One phenylalanine, lying on a helix amid glycines and leucines, gives this site on the target its character: the starting nanobody is modelled touching both its ring and its backbone. The target is V-type ATP synthase subunit F from Candidatus Nanohaloarchaea.

Target sequence: MRSIATLGTKDFNLGFKLAGVDKTYTDTSEFEQILDEGRHGILVVQGDTYQELPGRLRERADSSAEPVVVPLSEEAESERLDRKIKQAIGTDITE
Starting nanobody: QVQLAESGGGLVQPGGSLRLSCSASGGKFRIYVVGWYRQAPGKQRELVASILTVVVEKTNYADSVKGRFTISRDNVEKRVYLEMNNLKPEDTAVYYCNAFNARGQYWGQGTQVTVSS

Predicted structure:
């Protein structure tokens, strides 16, 4: 069973809450614990938040399978984002 | 940044139908949630329906419109629709499109829906 969680500012998370995503995080200090616990199938991370993470944690995020980490940035890198979403849900289509 | 434009409002009799459309322009940034809100005179703006447009498509509806309204999207043209069926006088309001991307949220100017005999 794949659950979705988000990590970002309250405003970022609000959109996902309105769409029915129940678990959201605002505190980036929890990021490594979220990866370690593996409670979520997909973790959507606000792009600015993702870029502020130490490189070590970003490398862990890139290789994580549970959760699959999907960073959303202002300038979506469509191919990378599509690959991450495919990994998370098993489809080629993200829009 | 992202600019939203609503269309499709109008005057309709009870039991009638309308389809609202929301289009986005200026968007090289991925929109991840689109919502329809409505506001009647003297009342607070309320969520009517929302659609998650990244990761998976997931829809959500206010209880007052379930079974009557349907939200959907066209990824190619970046349009989101609200099909409104079996309209009632209490659905009368200005309907607003709302969208979120990684930078924040955006609102359209609204379109009037009036349900009256």
């Amino acid at each position: 069973m794949r659950s979705i969680a988000t990590l970002g500012t309250k405003d970022f998370n609000l959109g996902f809450k309105l769409a029915g995503v129940d678990k959201t995080y605002t505190d980036t200090s929890e990021f490594e614990q979220i990866l370690d616990e593996g409670r979520h199938g997909i973790l959507v991370v606000q792009g600015d938040t993702y870029q502020e993470l130490p490189g070590r944690l970003r490398e862990r995020a890139d290789s994580s399978a549970e959760p699959v980490v999907v960073p959303l940035s202002e300038e979506a890198e469509s191919e990378r984002l599509d690959r991450k979403i495919k990994q998370a849900i098993g489809t080629d289509i993200t829009e | 940044q992202v600019q939203l434009a609503e269309s499709g409002g109008g005057l309709v009799q009870p039991g009638g139908s309308l389809r609202l459309s929301c289009s986005a322009s200026g968007g090289k940034f991925r929109i991840y949630v689109v919502g329809w809100y409505r506001q009647a005179p003297g009342k607070q703006r309320e969520l009517v329906a929302s659609i998650l447009t990244v990761v998976v498509e997931k829809t959500n509806y206010a209880d007052s419109v379930k079974g009557r309204f349907t939200i959907s999207r066209d990824n190619v043209e970046k349009r989101v629709y609200l099909e409104m069926n079996n309209l009632k006088p209490e659905d009368t309001a200005v309907y607003y499109c709302n969208a979120f991307n990684a930078r924040g949220q955006y609102w359209g100017q609204g379109t009037q829906v009036t349900v009256s005999s």

Numbers run sequentially along each chain, so they differ from standard antibody numbering. Every structure and outcome here is computed; nothing has been measured at a bench. The starting nanobody is the first working design, and a round's substitutions are carried forward only if they outperform it.

The site pairs nonpolar helix and strand residues, such as Phe16, Leu18 and Ile42, with an acidic loop containing Glu74 and Glu75. The binder meets it with its three variable loops, CDR1 to CDR3.

## Round 1: Thr53, Lys58 and Phe100

Q: The working design takes arginine in place of Thr53 and serine in place of Lys58, both in CDR2, and tyrosine in place of Phe100 in CDR3. How does it fare?

A: It underperforms in silico, and the working design stays. There, the binder's Phe100 packs against target residues Leu14, Gly15 and Leu18, Lys58 rests on Gly20, and Thr53 has no steady contact. The variant's placement is too uncertain to read new contacts. One possible reason is that tyrosine brings a polar hydroxyl to a largely nonpolar spot, but three changes came together.

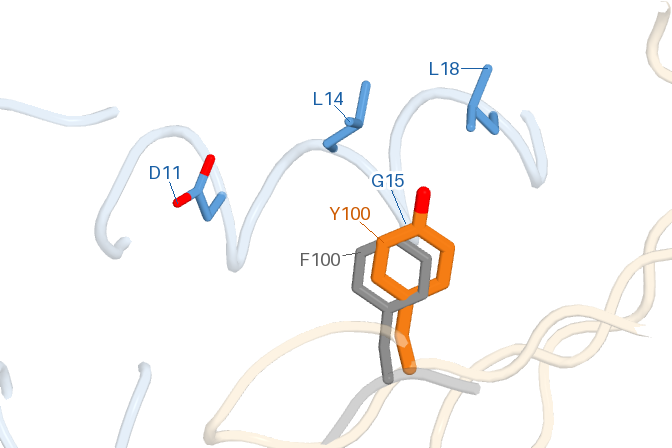
Tyrosine (orange) in place of the binder's Phe100 (gray), with target residues Asp11, Leu14, Gly15 and Leu18 in blue. Each close-up shows one of several predicted models, with close polar atoms joined by dashes; some don't hold up in repeat predictions, and the text doesn't count them.

## Round 2: Tyr32, Phe100 and Arg103

Q: What follows from glutamate in place of Tyr32 in CDR1, with isoleucine in place of Phe100 and leucine in place of Arg103 in CDR3?

A: The variant is far less likely to bind, by the model, and is dropped. In the working design, Tyr32 packs on Phe12, Gly15 and Phe16, and its side chain hydrogen-bonds to the backbone of Phe12. Arg103 forms a salt bridge with the target's Glu74. No reliable contacts emerge for the replacements. Leucine has no charge to offer Glu74, which may contribute, though the round cannot separate the three effects.

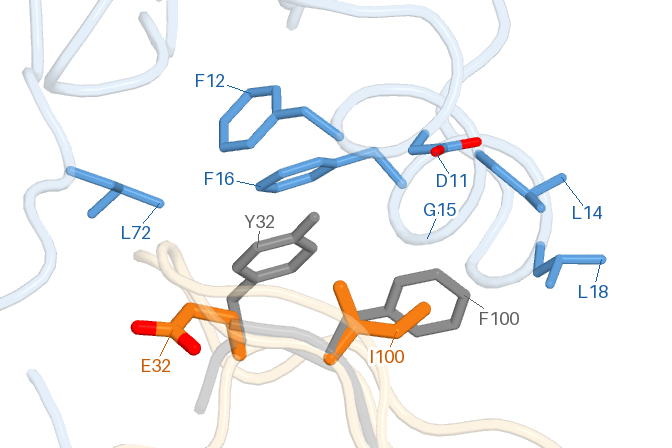
Glutamate in place of Tyr32 and isoleucine in place of Phe100, laid onto the earlier design's pose near Phe12, Leu14, Phe16 and Leu18.

## Round 3: Arg30 and Thr53

Q: Now glycine stands in place of Arg30 in CDR1, and serine in place of Thr53 in CDR2. Better or worse?

A: Worse: the pair underperforms in silico, so neither substitution is kept. Arg30 packs on the target's Leu81, whereas Thr53 makes no steady contact. The model does not settle where the new residues sit. Glycine has no side chain with which to replace arginine's reach, a likely but unisolated part of the loss.

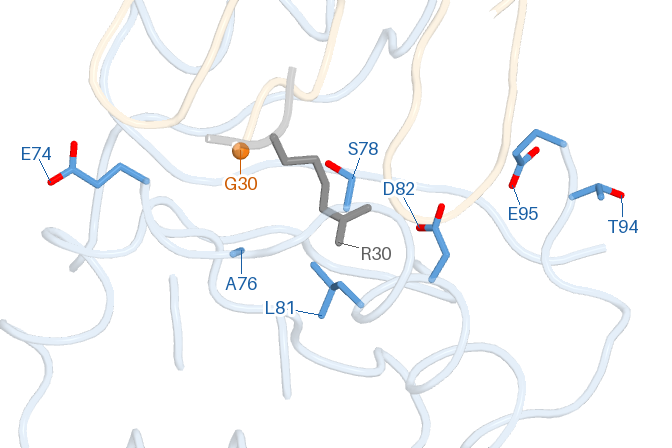
Glycine in place of the binder's Arg30, with target residues Glu74, Ala76, Leu81 and Asp82 nearby.

## Round 4: Lys58 and Ala102

Q: Methionine in place of Lys58 in CDR2 joins valine in place of Ala102 in CDR3. Does the combination help?

A: Yes, it outperforms in silico, and both substitutions enter the working design. Met58 still packs on the target's Gly20, as lysine did. At 102, alanine makes only slight contact with Gln46, Ser73 and Glu74, while valine packs on Phe12, Leu72, Ser73 and Glu74. The larger nonpolar side chain probably helps by covering more of this surface, though methionine's share is unknown.

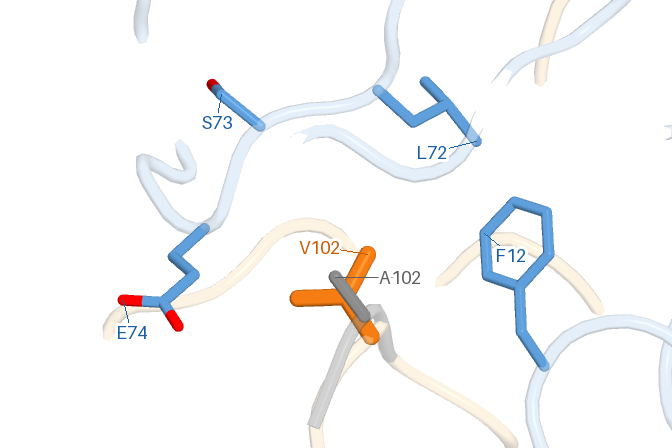
Valine in place of the binder's Ala102, beside target residues Phe12, Leu72, Ser73 and Glu74.

## Round 5: Ser50, Phe100 and Val102

Q: What do valine in place of Ser50 in CDR2, valine in place of Phe100 and lysine in place of Val102, both in CDR3, do together?

A: They leave the design less likely to bind, by the model, and are not carried forward. Lys102 gains salt bridges with the target's Asp48 and Glu74 but gives up packing on Phe12, Leu72 and Ser73. Val50 packs on Leu18 and Ala19, yet loses serine's side-chain hydrogen bond to the Leu18 backbone. Val100 has no steady contact, perhaps because it is much smaller than phenylalanine. Tyr32 also loses its hydrogen bond to Phe12. The new charge pairs evidently do not offset the combined losses.

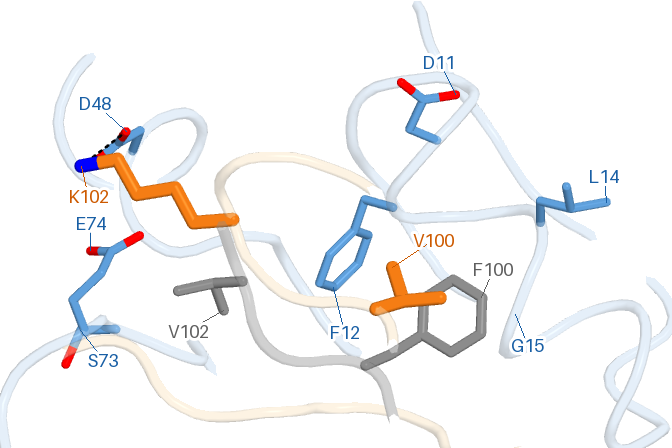
Lysine in place of Val102 and valine in place of Phe100, with target residues Phe12, Leu14, Asp48 and Glu74.

## Round 6: Tyr32 and Phe100

Q: Asparagine replaces Tyr32 in CDR1, and methionine replaces Phe100 in CDR3. Can the working design absorb both?

A: Apparently not; this version underperforms in silico and is set aside. Met100 keeps phenylalanine's packing on Leu14, Gly15 and Leu18. Asn32, however, makes only faint contact with Phe12, Phe16 and Leu72, where tyrosine packs firmly and hydrogen-bonds to the Phe12 backbone. The contacts point towards the loss of the large aromatic ring at 32, without proving that methionine is harmless.

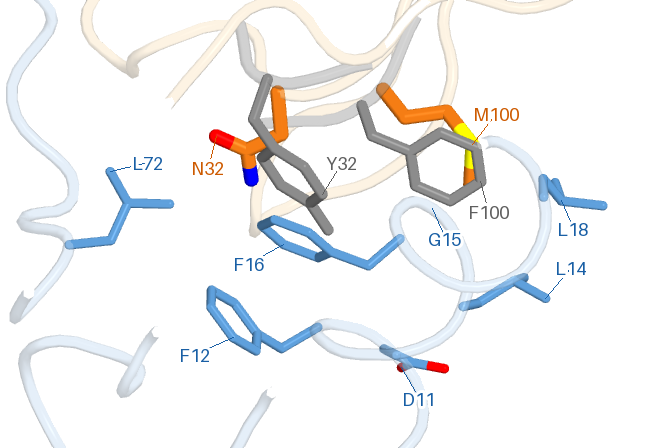
Methionine in place of Phe100 and asparagine in place of Tyr32, near target residues Phe12, Leu14, Phe16 and Leu72.

## Round 7: Phe29, Arg30 and Tyr32

Q: Three CDR1 substitutions arrive at once: leucine in place of Phe29, serine in place of Arg30 and valine in place of Tyr32. What is the result?

A: The trio is less likely to bind, by the model, and the working design stands. Leu29 still packs on the target's Glu74. Ser30 only grazes Glu74, whereas Arg30 has a salt bridge with Asp82, a side-chain hydrogen bond to the Ala76 backbone, and packing on Ala76 and Leu81. Val32 retains only Phe16 among tyrosine's contacts. Valine lacks a polar group to restore the bond to Phe12, which may add to the loss.

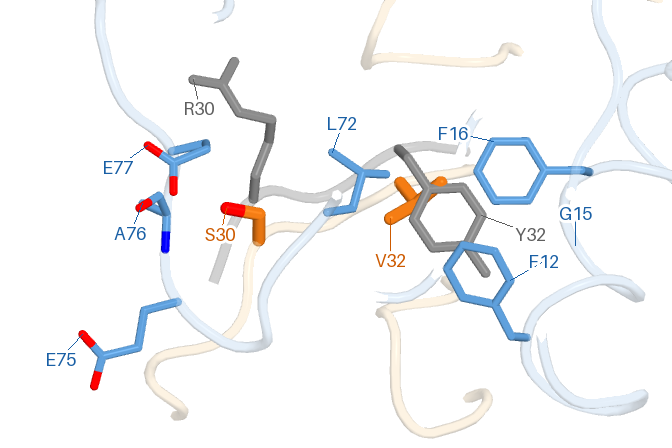
Valine in place of Tyr32 and serine in place of Arg30, with target residues Phe12, Phe16, Leu72 and Ala76.

## Round 8: Val33 and Val55

Q: Glutamine goes in place of Val33 in CDR1, and proline in place of Val55 in CDR2. Does this pair earn its place?

A: It does: the variant outperforms in silico and becomes the working design. Gln33 gives up valine's packing on Ala19 but keeps Gly15, adding a side-chain hydrogen bond to that glycine's backbone. Pro55 packs on Ile4, Ile42 and Val44, where valine packed on Ile42 alone. Nonpolar proline plausibly suits this greasy strand surface, but the two substitutions' effects remain unseparated.

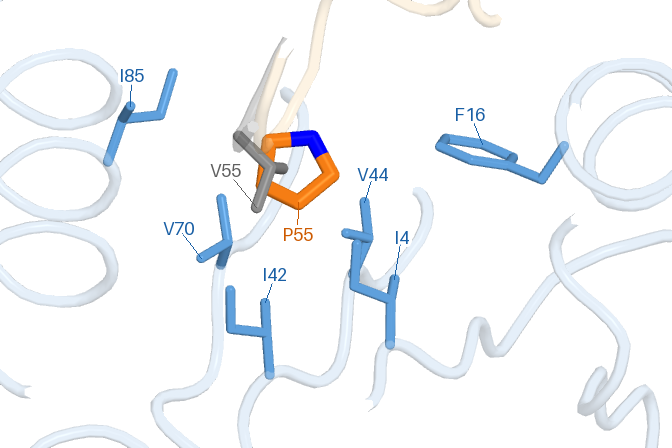
Proline in place of the binder's Val55, among target residues Ile4, Ile42, Val44 and Ile85.

## Round 9: Lys28, Arg30 and Asn101

Q: Consider arginine in place of Lys28 and isoleucine in place of Arg30 in CDR1, with threonine in place of Asn101 in CDR3. Is the design improved?

A: The model says it is more likely to bind, and all three substitutions are carried forward. Ile30 forfeits arginine's salt bridge with Asp82 but packs on Leu72, Glu75 and Ala76, with a backbone-to-backbone hydrogen bond to Glu74. Arg28 makes only slight contacts, losing lysine's backbone bond with Ala76, and position 101 touches nothing steadily before or after. Isoleucine's nonpolar bulk may suit Leu72 and Ala76, though it cannot claim sole credit.

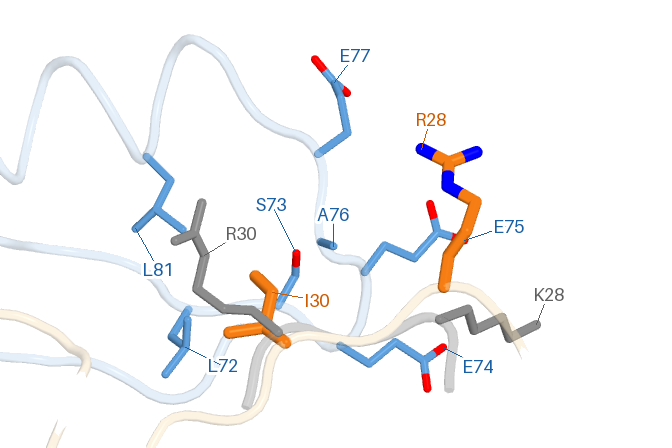
Isoleucine in place of Arg30 and arginine in place of Lys28, with target residues Leu72, Glu74, Glu75 and Ala76.

## Round 10: Ser50 and Phe100

Q: How does the working design respond to lysine in place of Ser50 in CDR2 and tyrosine in place of Phe100 in CDR3?

A: Badly: it underperforms by a wide margin in silico, and the pair is rejected. Yet Lys50 keeps the side-chain hydrogen bond to the Leu18 backbone and even packs on Leu18 and Ala19. Tyr100 loses Leu14 while keeping Gly15 and Leu18, and Gln33 no longer packs on Gly15. These modest changes do not fully explain so large a drop.

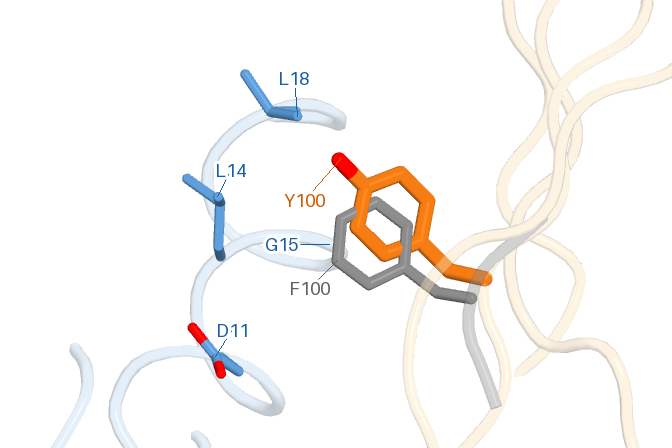
Tyrosine in place of the binder's Phe100, with target residues Asp11, Leu14, Gly15 and Leu18.

## Round 11: Ile30 and Pro55

Q: Leucine now stands in place of Ile30 in CDR1, and serine in place of Pro55 in CDR2. Are these gentle swaps neutral?

A: No, they underperform in silico, and the working design is unchanged. Leu30 keeps Leu72 but loses Glu75, Ala76 and the backbone bond to Glu74. Ser55 makes only slight contacts with Ile42, Val44, Ile85 and Ile89; its small, polar side chain is probably a poorer match for them than proline. Asn60 gains a side-chain hydrogen bond to the Leu18 backbone, without rescuing the combination.

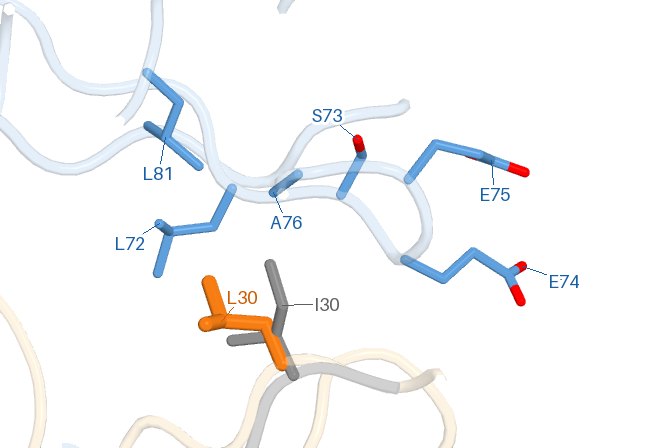
Leucine in place of the binder's Ile30, with target residues Leu72, Glu74, Glu75 and Ala76.

## Round 12: Tyr32 and Leu52

Q: What becomes of the design with asparagine in place of Tyr32 in CDR1 and tyrosine in place of Leu52 in CDR2?

A: It is far less likely to bind, by the model, and is discarded. Leu52 normally packs on the target's Phe16 and Ala19, close to where Tyr32 meets Phe12, Gly15, Phe16 and Leu72. The variant's contacts cannot be trusted. Tyrosine's greater size may be awkward at 52, but the asparagine change clouds that reading.

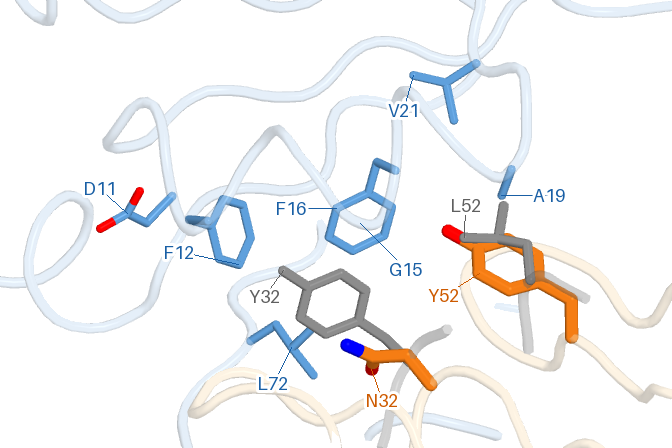
Asparagine in place of Tyr32 and tyrosine in place of Leu52, near target residues Phe12, Phe16, Ala19 and Leu72.

## Round 13: Ser50 and Leu52

Q: Within CDR2, asparagine takes the place of Ser50 and proline the place of Leu52. Does the working design hold up?

A: It falls well short, underperforming heavily in silico, so neither substitution stays. Ser50's hydrogen bond to the Leu18 backbone and Leu52's packing on Phe16 and Ala19 are both put at risk, but the model offers no dependable replacement contacts. Proline is nonpolar like leucine, so polarity alone cannot account for the result, and the cause stays open.

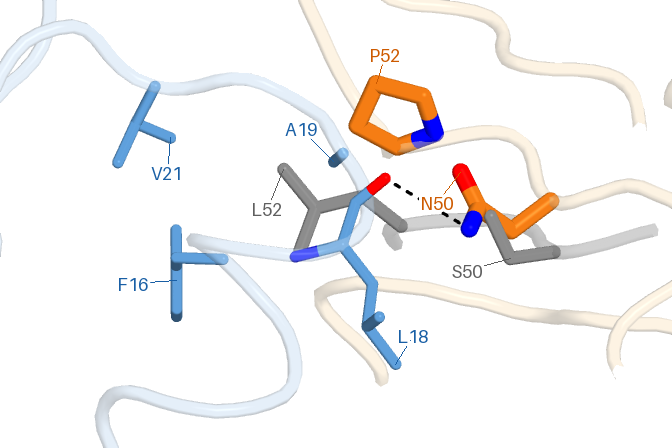
Proline in place of Leu52 and asparagine in place of Ser50, with target residues Phe16, Leu18 and Ala19.

## Round 14: Tyr32, Leu52 and Arg103

Q: Phenylalanine in place of Tyr32, threonine in place of Leu52 and serine in place of Arg103 alter all three loops. What does the model predict?

A: A much lower likelihood of binding, so the working design survives. Phe32 preserves tyrosine's packing but not its hydrogen bond to the Phe12 backbone. Thr52 keeps Ala19 and loses Phe16, while Ser103 barely reaches Glu74. Uncharged serine cannot form arginine's salt bridge, one plausible contributor among three.

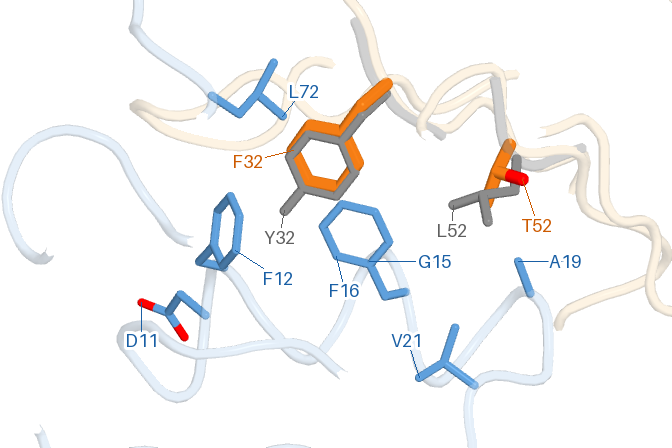
Phenylalanine in place of Tyr32 and threonine in place of Leu52, with target residues Phe12, Gly15, Phe16 and Ala19.

## Round 15: Ile30 and Leu52

Q: Leucine in place of Ile30 returns, this time with glutamate in place of Leu52. Where does that lead?

A: To a design that underperforms by a large margin in silico and is not kept. No trustworthy contacts are available for either new residue. Glutamate would bring a negative charge to the place where leucine packs on Phe16 and Ala19, a probable mismatch, although leucine at 30 may also contribute.

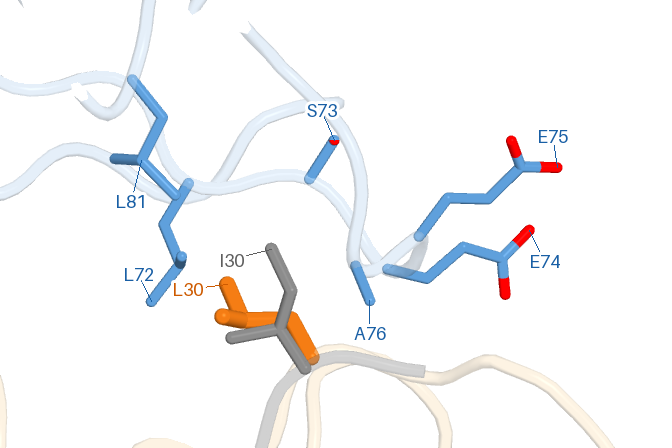
Leucine in place of Ile30, laid onto the earlier design's pose beside target residues Leu72, Glu74, Glu75 and Ala76.

## Round 16: Leu52 and Phe100

Q: Finally, arginine replaces Leu52 in CDR2 and tyrosine replaces Phe100 in CDR3. Does either loop tolerate the change?

A: Together they make binding far less likely, by the model, and the working design remains as it was. Its Leu52 packs on Phe16 and Ala19, its Phe100 on Leu14, Gly15 and Leu18; the variant's own contacts are unresolved. A charged arginine is an unlikely partner for Phe16 and Ala19, but the blame cannot be divided.

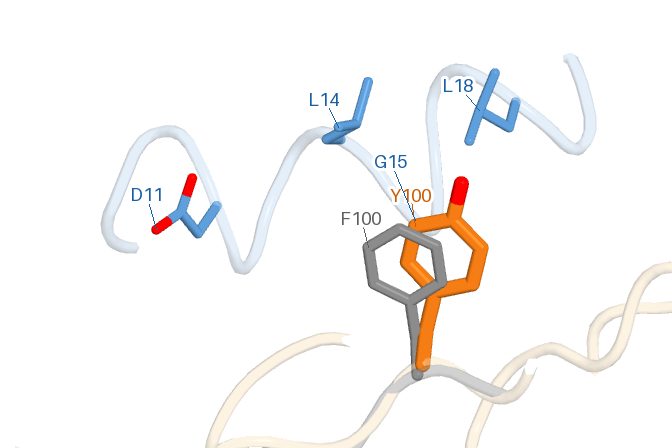
Tyrosine in place of Phe100, laid onto the earlier design's pose beside target residues Asp11, Leu14, Gly15 and Leu18.

## What this target wants

The overall best is the working design left by Round 9, predicted to outperform the starting nanobody by a wide margin.

Final design: QVQLAESGGGLVQPGGSLRLSCSASGGRFIIYQVGWYRQAPGKQRELVASILTVPVEMTNYADSVKGRFTISRDNVEKRVYLEMNNLKPEDTAVYYCNAFTVRGQYWGQGTQVTVSS

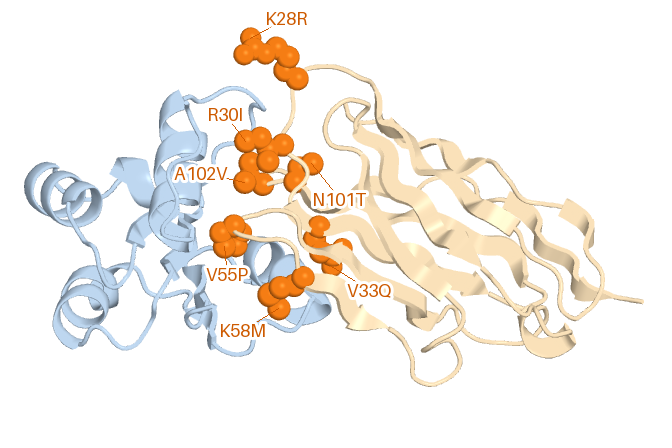
The whole final complex, with the target pale blue, the binder pale orange, and side chains that differ from the start shown as orange spheres.

Q: Which binder positions carry the interface, and what does each need?

A: The predictions favor a nonpolar core with a few well-placed polar contacts. Position 52 favors leucine against Phe16 and Ala19: tyrosine, proline, threonine, glutamate and arginine all accompany large losses. Position 100 favors phenylalanine over the tyrosine, isoleucine, valine and methionine tried. Position 32 favors tyrosine, which combines an aromatic ring with a hydrogen bond to the Phe12 backbone. Serine at 50 bonds to the Leu18 backbone, and no replacement tried there does better.

Around this core, isoleucine at 30, proline at 55 and valine at 102 add nonpolar contact, while glutamine at 33 bonds to the Gly15 backbone. Methionine at 58 is compatible with Gly20. Arginine at 103 answers the acidic Glu74; both rounds that remove its charge fare far worse.

Q: What should be avoided, and how firm is the advice?

A: The predictions disfavor charge at 52, loss of the ring at 32, and trading valine's packing at 102 for lysine's salt bridges. Every round combines substitutions, so these are patterns rather than isolated effects, and whether any of these designs really binds is unknown.